Side-chain swaps in a minibinder against shikimate kinase

The target was shikimate kinase from Xanthomonadaceae, possibly a single domain of it.

Target sequence: MAESIVVYGPMASGKSLNAEAICQAYGLKRVVELDERLQRKGEDWQLSQNDVVMLTNDQALAERTAQRMRVKTVAITEARLRVGAAWRALR

Starting binder sequence: SNSIDLSPRSLLRLFNKLGDEIAGQVKSPLEAYRLLRRRIRRHFRRKGASSSQIRRALREFYKQFSSGSGLTDADREEIRRIARND

Modelled complex:
């Protein structure tokens, strides 16, 4: 069981494409897309302090969420370095 | 096909999907913005969207992209210049 993270980066930075690889690199189990959940009613309960990679394009949202959940933010460039050779690029 | 959904949530899902498709083809956020802009226009033209619907989608794209992370001031300025044409 590992502490959740909030990964942020611009659109087309590969966050969703590499979400599984990020989970493996950080020892996490699940992915939650924060941007798609901003307008959902009462669904914040699916977030967890443990085992979740949370993804967003919005650094301010990432920081607010990380503060609320008492977890850390990770820039996509840092996550890419951590993933290393497993990082996928569509070519 | 009888309705084009321009809600911010639906647009964000589309933008993220298209972004994933091009993530390996771009080397910078500015390149990503330019290529995504073309893909968004193409997507809605194929669905028969009007010019005003495409402009609304592109304005929302600018808003969502420019509020995002990983942009230098130079990136933001150039993206703003490009978006003035929307």
């Amino acid at each position: 069981m590992a502490e959740s993270i909030v990964v942020y980066g611009p659109m087309a930075s590969g966050k969703s494409l590499n979400a599984e690889a990020i989970c493996q690199a950080y020892g996490l189990k699940r992915v939650v897309e924060l941007d798609e959940r901003l307008q959902r009613k009462g669904e914040d309960w699916q977030l967890s302090q443990n085992d979740v990679v949370m993804l967003t394009n919005d650094q301010a949202l990432a920081e607010r969420t990380a503060q609320r959940m008492r977890v850390k933010t990770v820039a996509i460039t840092e996550a890419r370095l951590r993933v290393g050779a497993a990082w996928r690029a569509l070519r | 096909s009888n309705s084009i959904d321009l809600s911010p949530r639906s647009l964000l899902r589309l933008f993220n999907k298209l972004g994933d498709e091009i993530a390996g083809q771009v080397k910078s956020p500015l390149e990503a913005y330019r290529l995504l802009r073309r893909r968004i226009r193409r997507h809605f033209r194929r669905k028969g969207a009007s010019s005003s619907q495409i402009r609304r989608a592109l304005r929302e794209f600018y808003k969502q992209f420019s509020s995002g992370s990983g942009l230098t001031d130079a990136d933001r300025e150039e993206i703003r210049r490009i978006a003035r044409n929307d």

Every structure and binding outcome described here came from calculation rather than experiment.

1. The first design combined A23K and Q25H in the binder's first helix. Ala23 had packed against target Ala12, while Gln25 grazed target Leu90 and Arg91. The pair was predicted to bind worse than the starting binder, which remained the incumbent. No reliable pose emerged. Lysine may have been too long for the alanine's site, but the two swaps were not separated.

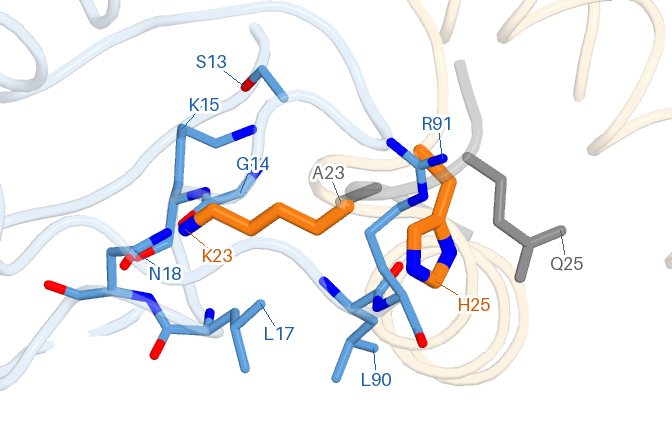
A23K and Q25H, laid onto the earlier pose near target Gly14, Leu17, Leu90 and Arg91, with old side chains gray, new ones orange and target residues blue. Dashes in these pictures mark polar contacts in a single prediction; the description keeps to bonds found in a majority of the models.

2. N16L and D20Q altered the same helix. Asn16 had hydrogen-bonded to target Asn57, and Asp20 had brushed target Ser16 and Leu90. The calculation disfavored this design and could not place it with confidence. Leucine's side chain cannot hydrogen-bond and glutamine lacks aspartate's charge, so either loss could have mattered.

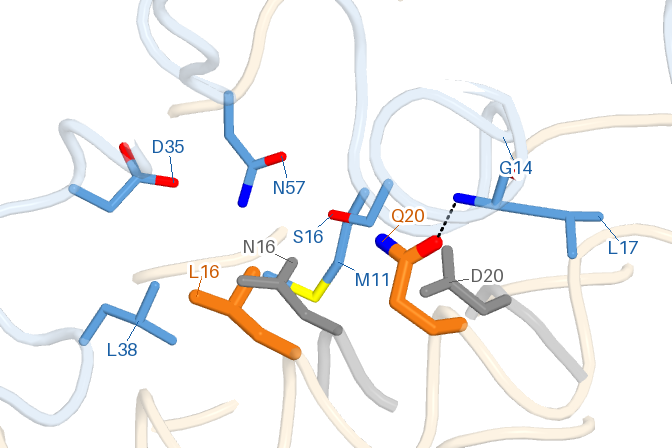
N16L and D20Q near target Ser16, Leu17, Asp35 and Asn57.

3. In the third helix, F65Y and S67K replaced a phenylalanine lying against target Met11 and a serine just reaching target Asp58. Predicted to bind better, this design became the incumbent. Tyr65 stayed on Met11, while Lys67 packed against Asp58 and made a backbone hydrogen bond with target Gln59. These contacts may have outweighed binder Ser69's lost hydrogen bonds to the backbone of target Gly9 and Asn57, though neither swap could be credited alone.

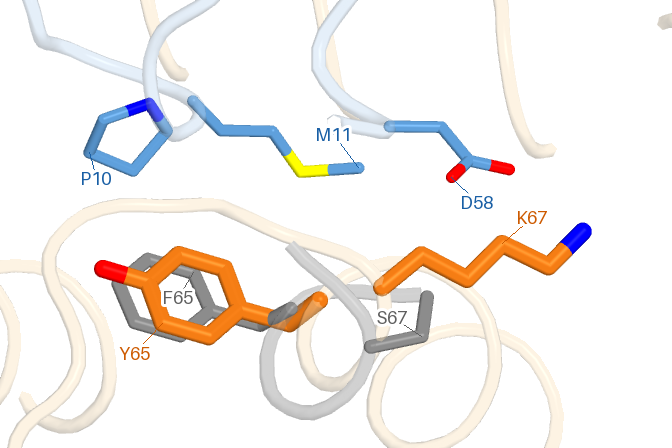
F65Y and S67K with target Pro10, Met11 and Asp58.

4. L12A shortened a first-helix leucine that had rested on target Asp35. The calculation strongly favored the swap, and it was carried forward. Ala12 still touched Asp35. Elsewhere, binder Arg13 packed against target Glu36, and binder Asp20 gained contact with target Ser16 and a hydrogen bond to the backbone of target Leu17. Removing greasy bulk beside an acidic loop probably let the helix settle more snugly.

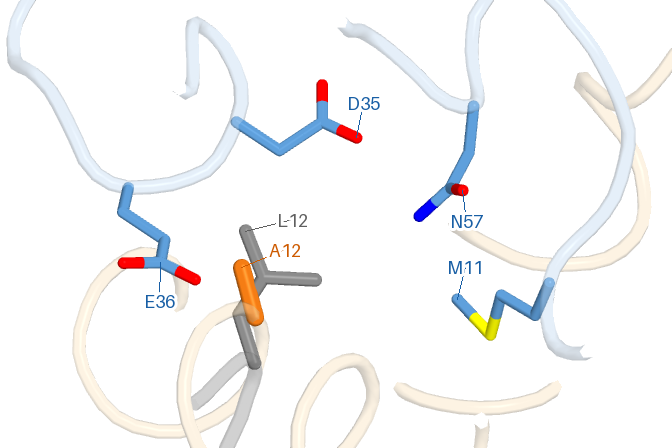
L12A with target Met11, Asp35, Glu36 and Asn57.

5. A23G and K67S trimmed the side chains that touched target Ala12 and Asp58, respectively. This design was predicted to bind far worse than the incumbent, and its placement was uncertain. Glycine removes a packing methyl group and tends to loosen helices, while the return to serine shortened the reach toward Asp58. Either could have contributed.

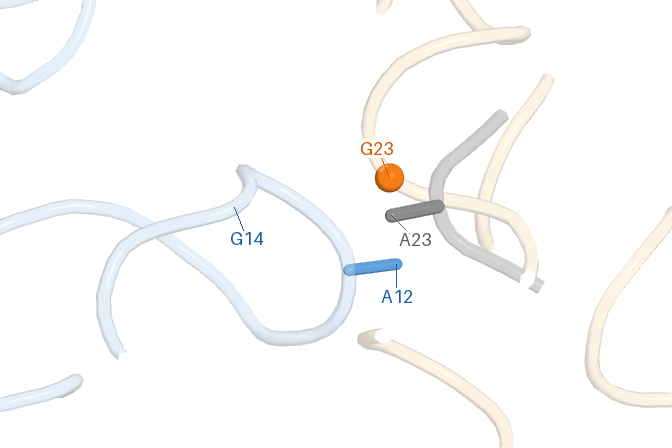
A23G beside target Ala12 and Gly14.

6. L36Q changed a second-helix leucine that had packed against target Met11. The swap was strongly disfavored by the calculation, which found no dependable pose. A polar amide was probably a poor partner for methionine's nonpolar side chain, and it may also have disturbed the binder's own packing.

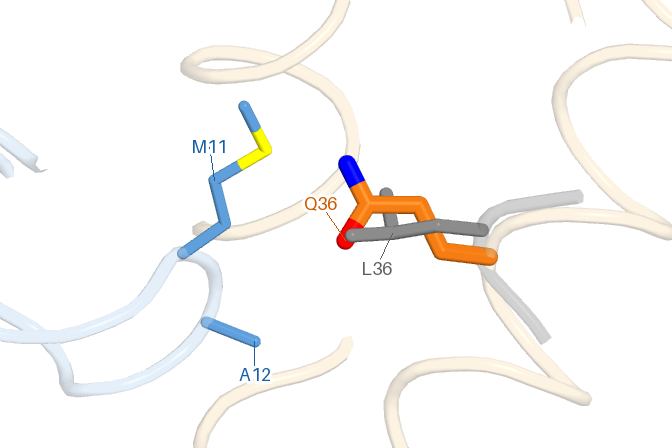
L36Q beside target Met11 and Ala12.

7. N16R replaced a first-helix asparagine that, in the incumbent, hydrogen-bonded to target Glu36. The design was predicted to bind better and took over as incumbent. Arg16 packed against target Ser16, Glu33 and Glu36 and formed salt bridges with both glutamates. Its long, positively charged side chain apparently suited this acidic patch better than a short, neutral amide.

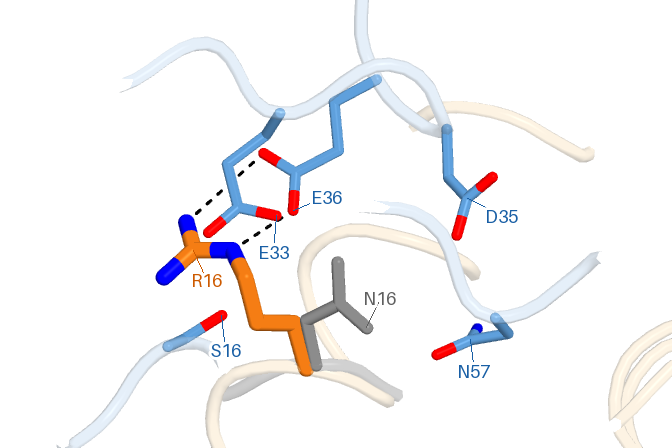
N16R with target Ser16, Glu33 and Glu36.

8. R16Y put an aromatic ring in place of the arginine bridging target Glu33 and Glu36. Predicted binding was much worse, and no convincing pose was found. Tyrosine can donate a hydrogen bond but carries no positive charge, which probably made it a poor match for the glutamates.

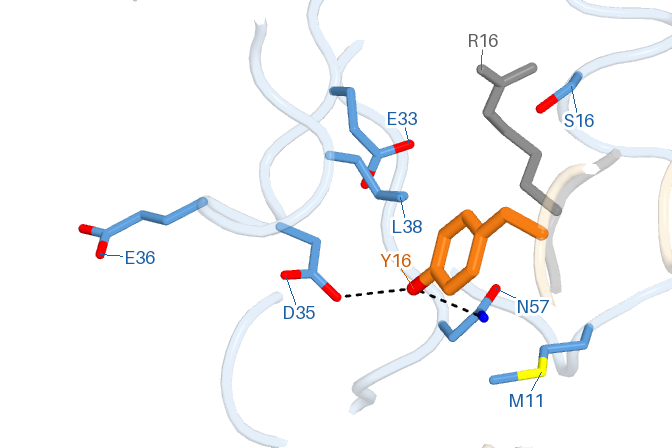
R16Y near target Ser16, Glu33 and Glu36.

9. I22M and V26S changed the first helix and the loop after it. Ile22 had packed against target Ala12, which Val26 touched only lightly. The calculation strongly disfavored the pair. Met22 kept the Ala12 contact, Ser26 had no consistent partner on the target, and binder Ala23 gained a backbone hydrogen bond with target Leu90. These modest changes did not explain so large a decline.

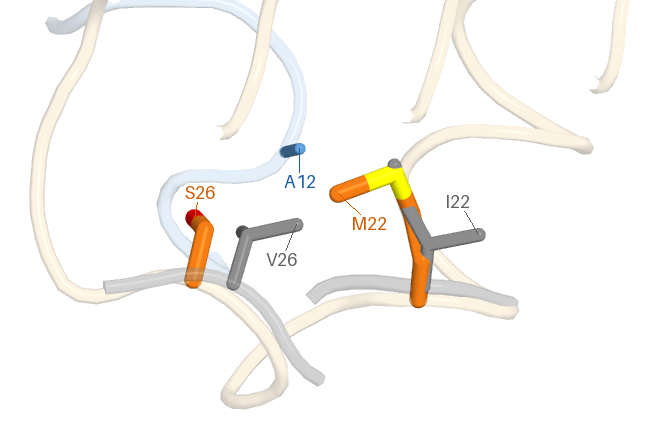
I22M and V26S beside target Ala12.

10. Y65H exchanged the third-helix tyrosine on target Met11 for a smaller ring. Predicted binding was essentially unchanged, so the incumbent kept Tyr65. His65 also packed against Met11, suggesting that this position needed neither tyrosine's full size nor its hydroxyl group.

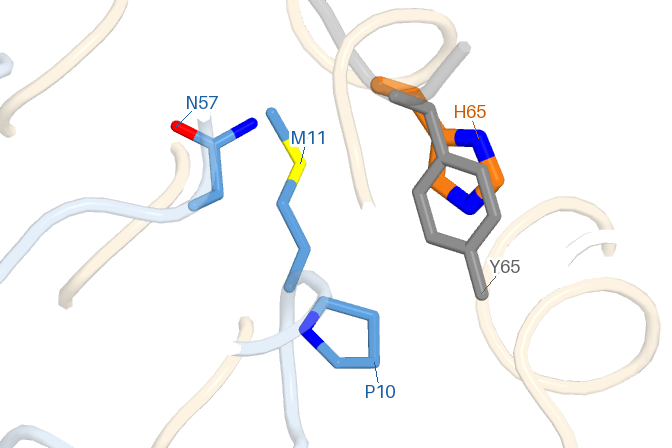
Y65H with target Pro10, Met11 and Asn57.

11. R16K and Y65K placed lysines where arginine had bridged target Glu33 and Glu36 and tyrosine had covered target Met11. The design was predicted to bind far worse. Lys16 retained the salt bridges, and Lys65 still touched Met11. Binder Ala23, Pro29 and Tyr33 gained contacts, but binder Phe15, Lys67 and Ser69 lost their packing on target Met11, Asp58 and Tyr8, respectively. The interface seemed to have shifted, perhaps because a charged chain replaced a ring, although R16K could not be ruled out.

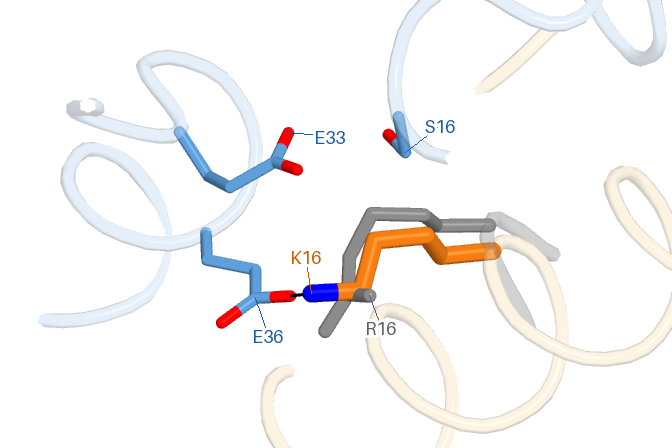
R16K with target Ser16, Glu33 and Glu36.

12. R13Q and F61M came together. Arg13, in the first helix, had formed a salt bridge with target Glu36, and Phe61, in the third, had packed against target Met11. The calculation disfavored the combination. Gln13 touched Glu36 without the salt bridge, and Met61 only skimmed Met11. The cost could have come from the lost charge pairing, the lost ring, or both.

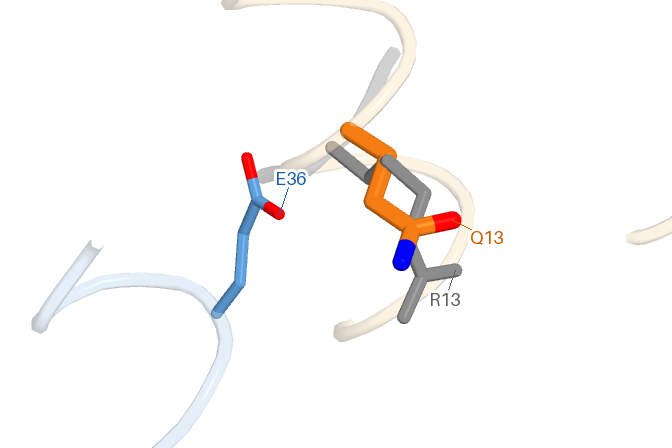
R13Q beside target Glu36.

13. A32L enlarged a second-helix alanine that had grazed target Met11 and Ala12, while F61L removed the Phe61 ring from Met11. This design was predicted to bind much worse and yielded no trustworthy pose. Crowding at position 32 and poorer coverage by position 61 were both plausible causes.

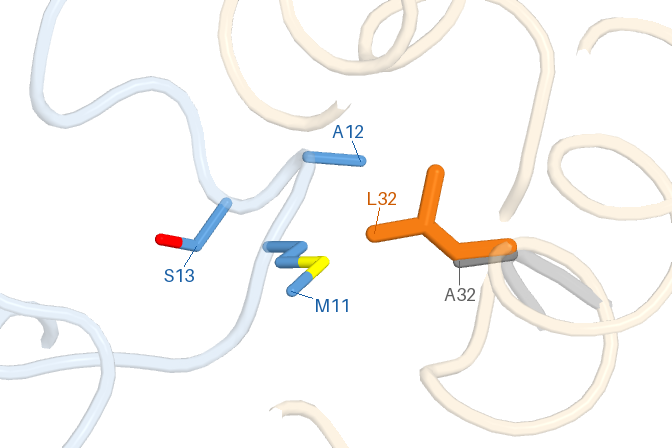
A32L, laid onto the earlier pose, near target Met11, Ala12 and Ser13.

14. L36S put a small polar residue in place of the second-helix leucine on target Met11. It was heavily disfavored by the calculation. Ser36 scarcely reached Met11, and binder Phe15 lost its packing there too, although binder Ser69 regained a backbone hydrogen bond with target Asn57. Together with L36Q, this suggested that leucine helped maintain a nonpolar pocket around the methionine.

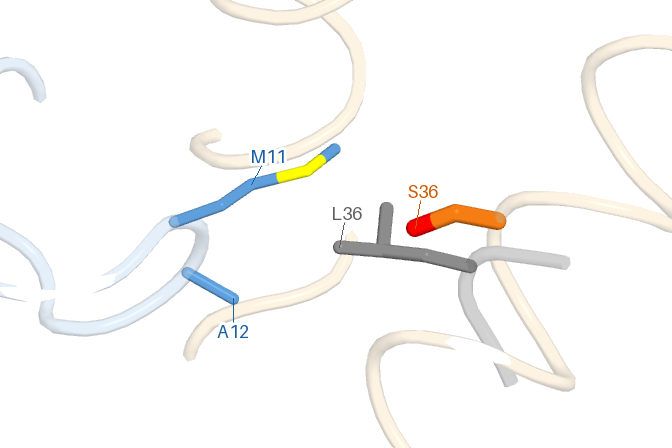
L36S beside target Met11 and Ala12.

15. R13K and D20Y both lay in the first helix. Arg13 had paired with target Glu36, while Asp20 had touched target Ser16 and Leu17 and hydrogen-bonded to the Leu17 backbone. The pair was predicted to bind far worse, with no well-defined pose. Since lysine preserved the charge, the bulky ring replacing aspartate was the likelier culprit, but it was not tested alone.

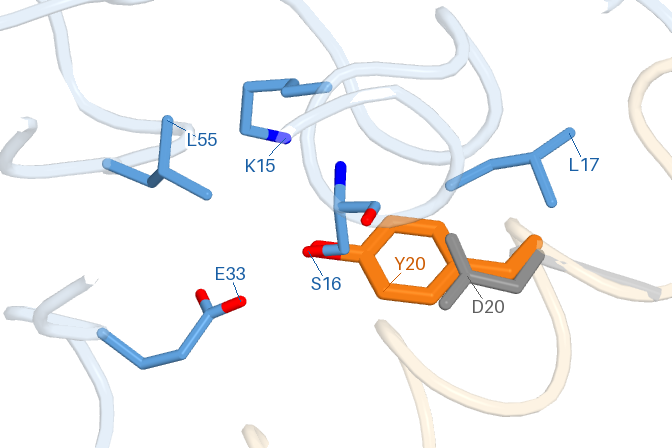
D20Y, laid onto the earlier pose, near target Lys15, Ser16 and Leu17.

16. I22W and L36N replaced nonpolar residues that had packed against target Ala12 and Met11, respectively. The calculation strongly disfavored this design and left its position unresolved. The result fitted the earlier polar swaps at position 36, so it revealed little about whether tryptophan could fit at 22.

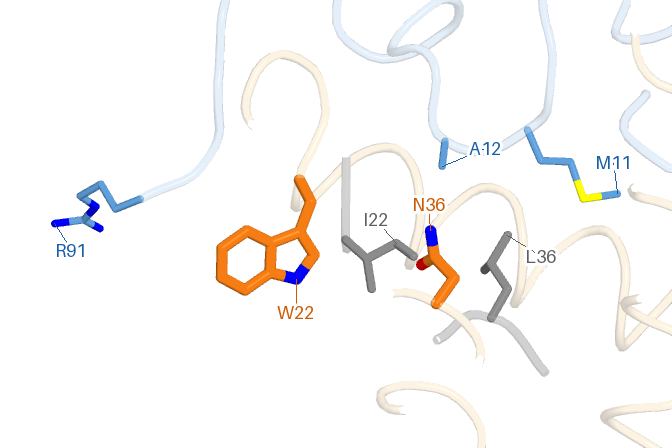
I22W and L36N near target Met11, Ala12 and Arg91.

17. K17R and Q64R introduced arginines into the first and third helices. Lys17 had made no lasting target contact, and Gln64 had brushed target Met11. The design was predicted to bind better and became the incumbent. Arg64 hydrogen-bonded to the backbone of target Asp35, and binder Arg9 gained a salt bridge with target Glu43. Arg17 still lacked a steady partner, making Q64R the more obvious explanation, though an indirect effect of K17R remained possible.

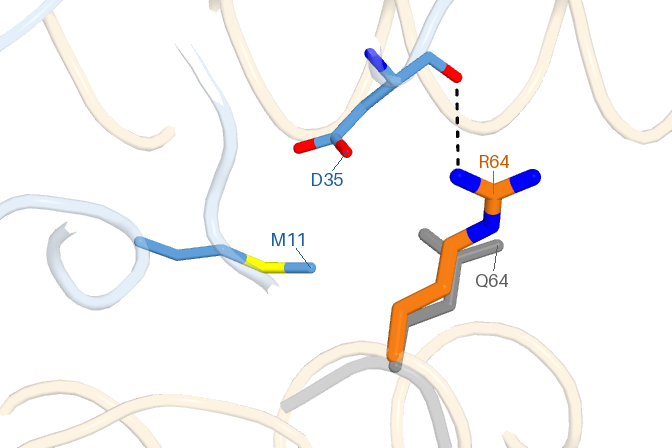
Q64R with target Met11 and Asp35.

18. R16E reversed the charge of the residue paired with target Glu33 and Glu36. Predicted binding was far worse than the incumbent's. Glu16 instead hydrogen-bonded to target Ser16 and Asn57 and packed against target Leu38. Binder Pro8, Arg9 and Ala12 moved against target Arg37, while Arg9 lost its salt bridge to target Glu43. Repulsion from the acidic patch probably displaced the helix.

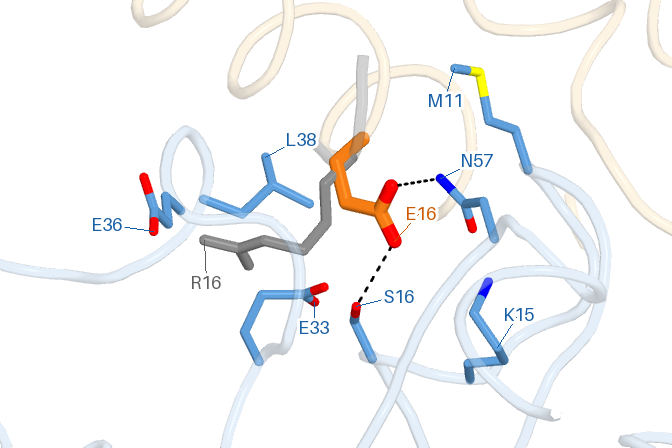
R16E with target Ser16, Glu33, Glu36, Leu38 and Asn57.

The best design overall was design 17, carrying L12A, N16R, K17R, Q64R, F65Y and S67K. It had a confidently modelled interface and was predicted to bind far better than the starting binder.

Final binder sequence: SNSIDLSPRSLARLFRRLGDEIAGQVKSPLEAYRLLRRRIRRHFRRKGASSSQIRRALREFYKRYSKGSGLTDADREEIRRIARND

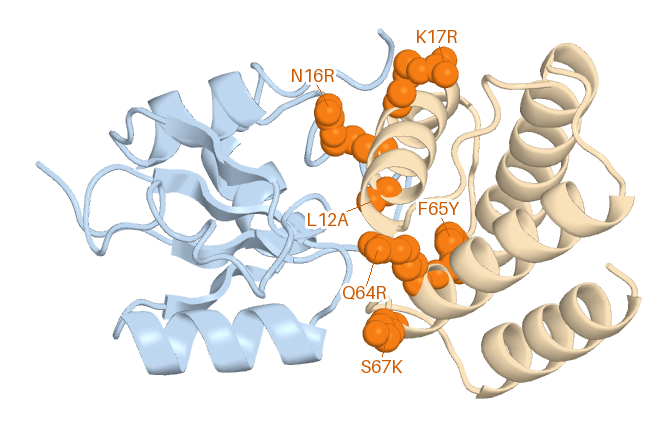
The whole final complex, with the target pale blue, the binder pale orange and side chains that differ from the start shown as orange spheres.

For this target, the predictions favored a largely nonpolar pocket around its Met11, formed by binder Phe15, Leu36, Phe61 and Tyr65. Leucine was preferred to polar residues at 36, while histidine could stand in for tyrosine at 65. Binder Ile22 and Ala23 covered target Ala12. Designs that changed positions 22, 23 or 61 were all disfavored, though each carried a second swap.

Along the target's acidic surface, the predictions favored a small alanine at binder position 12 and arginine at 16, facing target Glu33 and Glu36. Binder Arg9, Arg13, Arg64 and Lys67 added contacts with target Glu43, Glu36, the Asp35 backbone and Asp58, respectively. Binder Asp20 supplied a complementary negative charge, bonding to the target's Leu17 backbone and Arg91. The clearest things to avoid, by calculation, were leucine's bulk at 12, tyrosine or an acidic residue at 16, and a polar side chain at 36.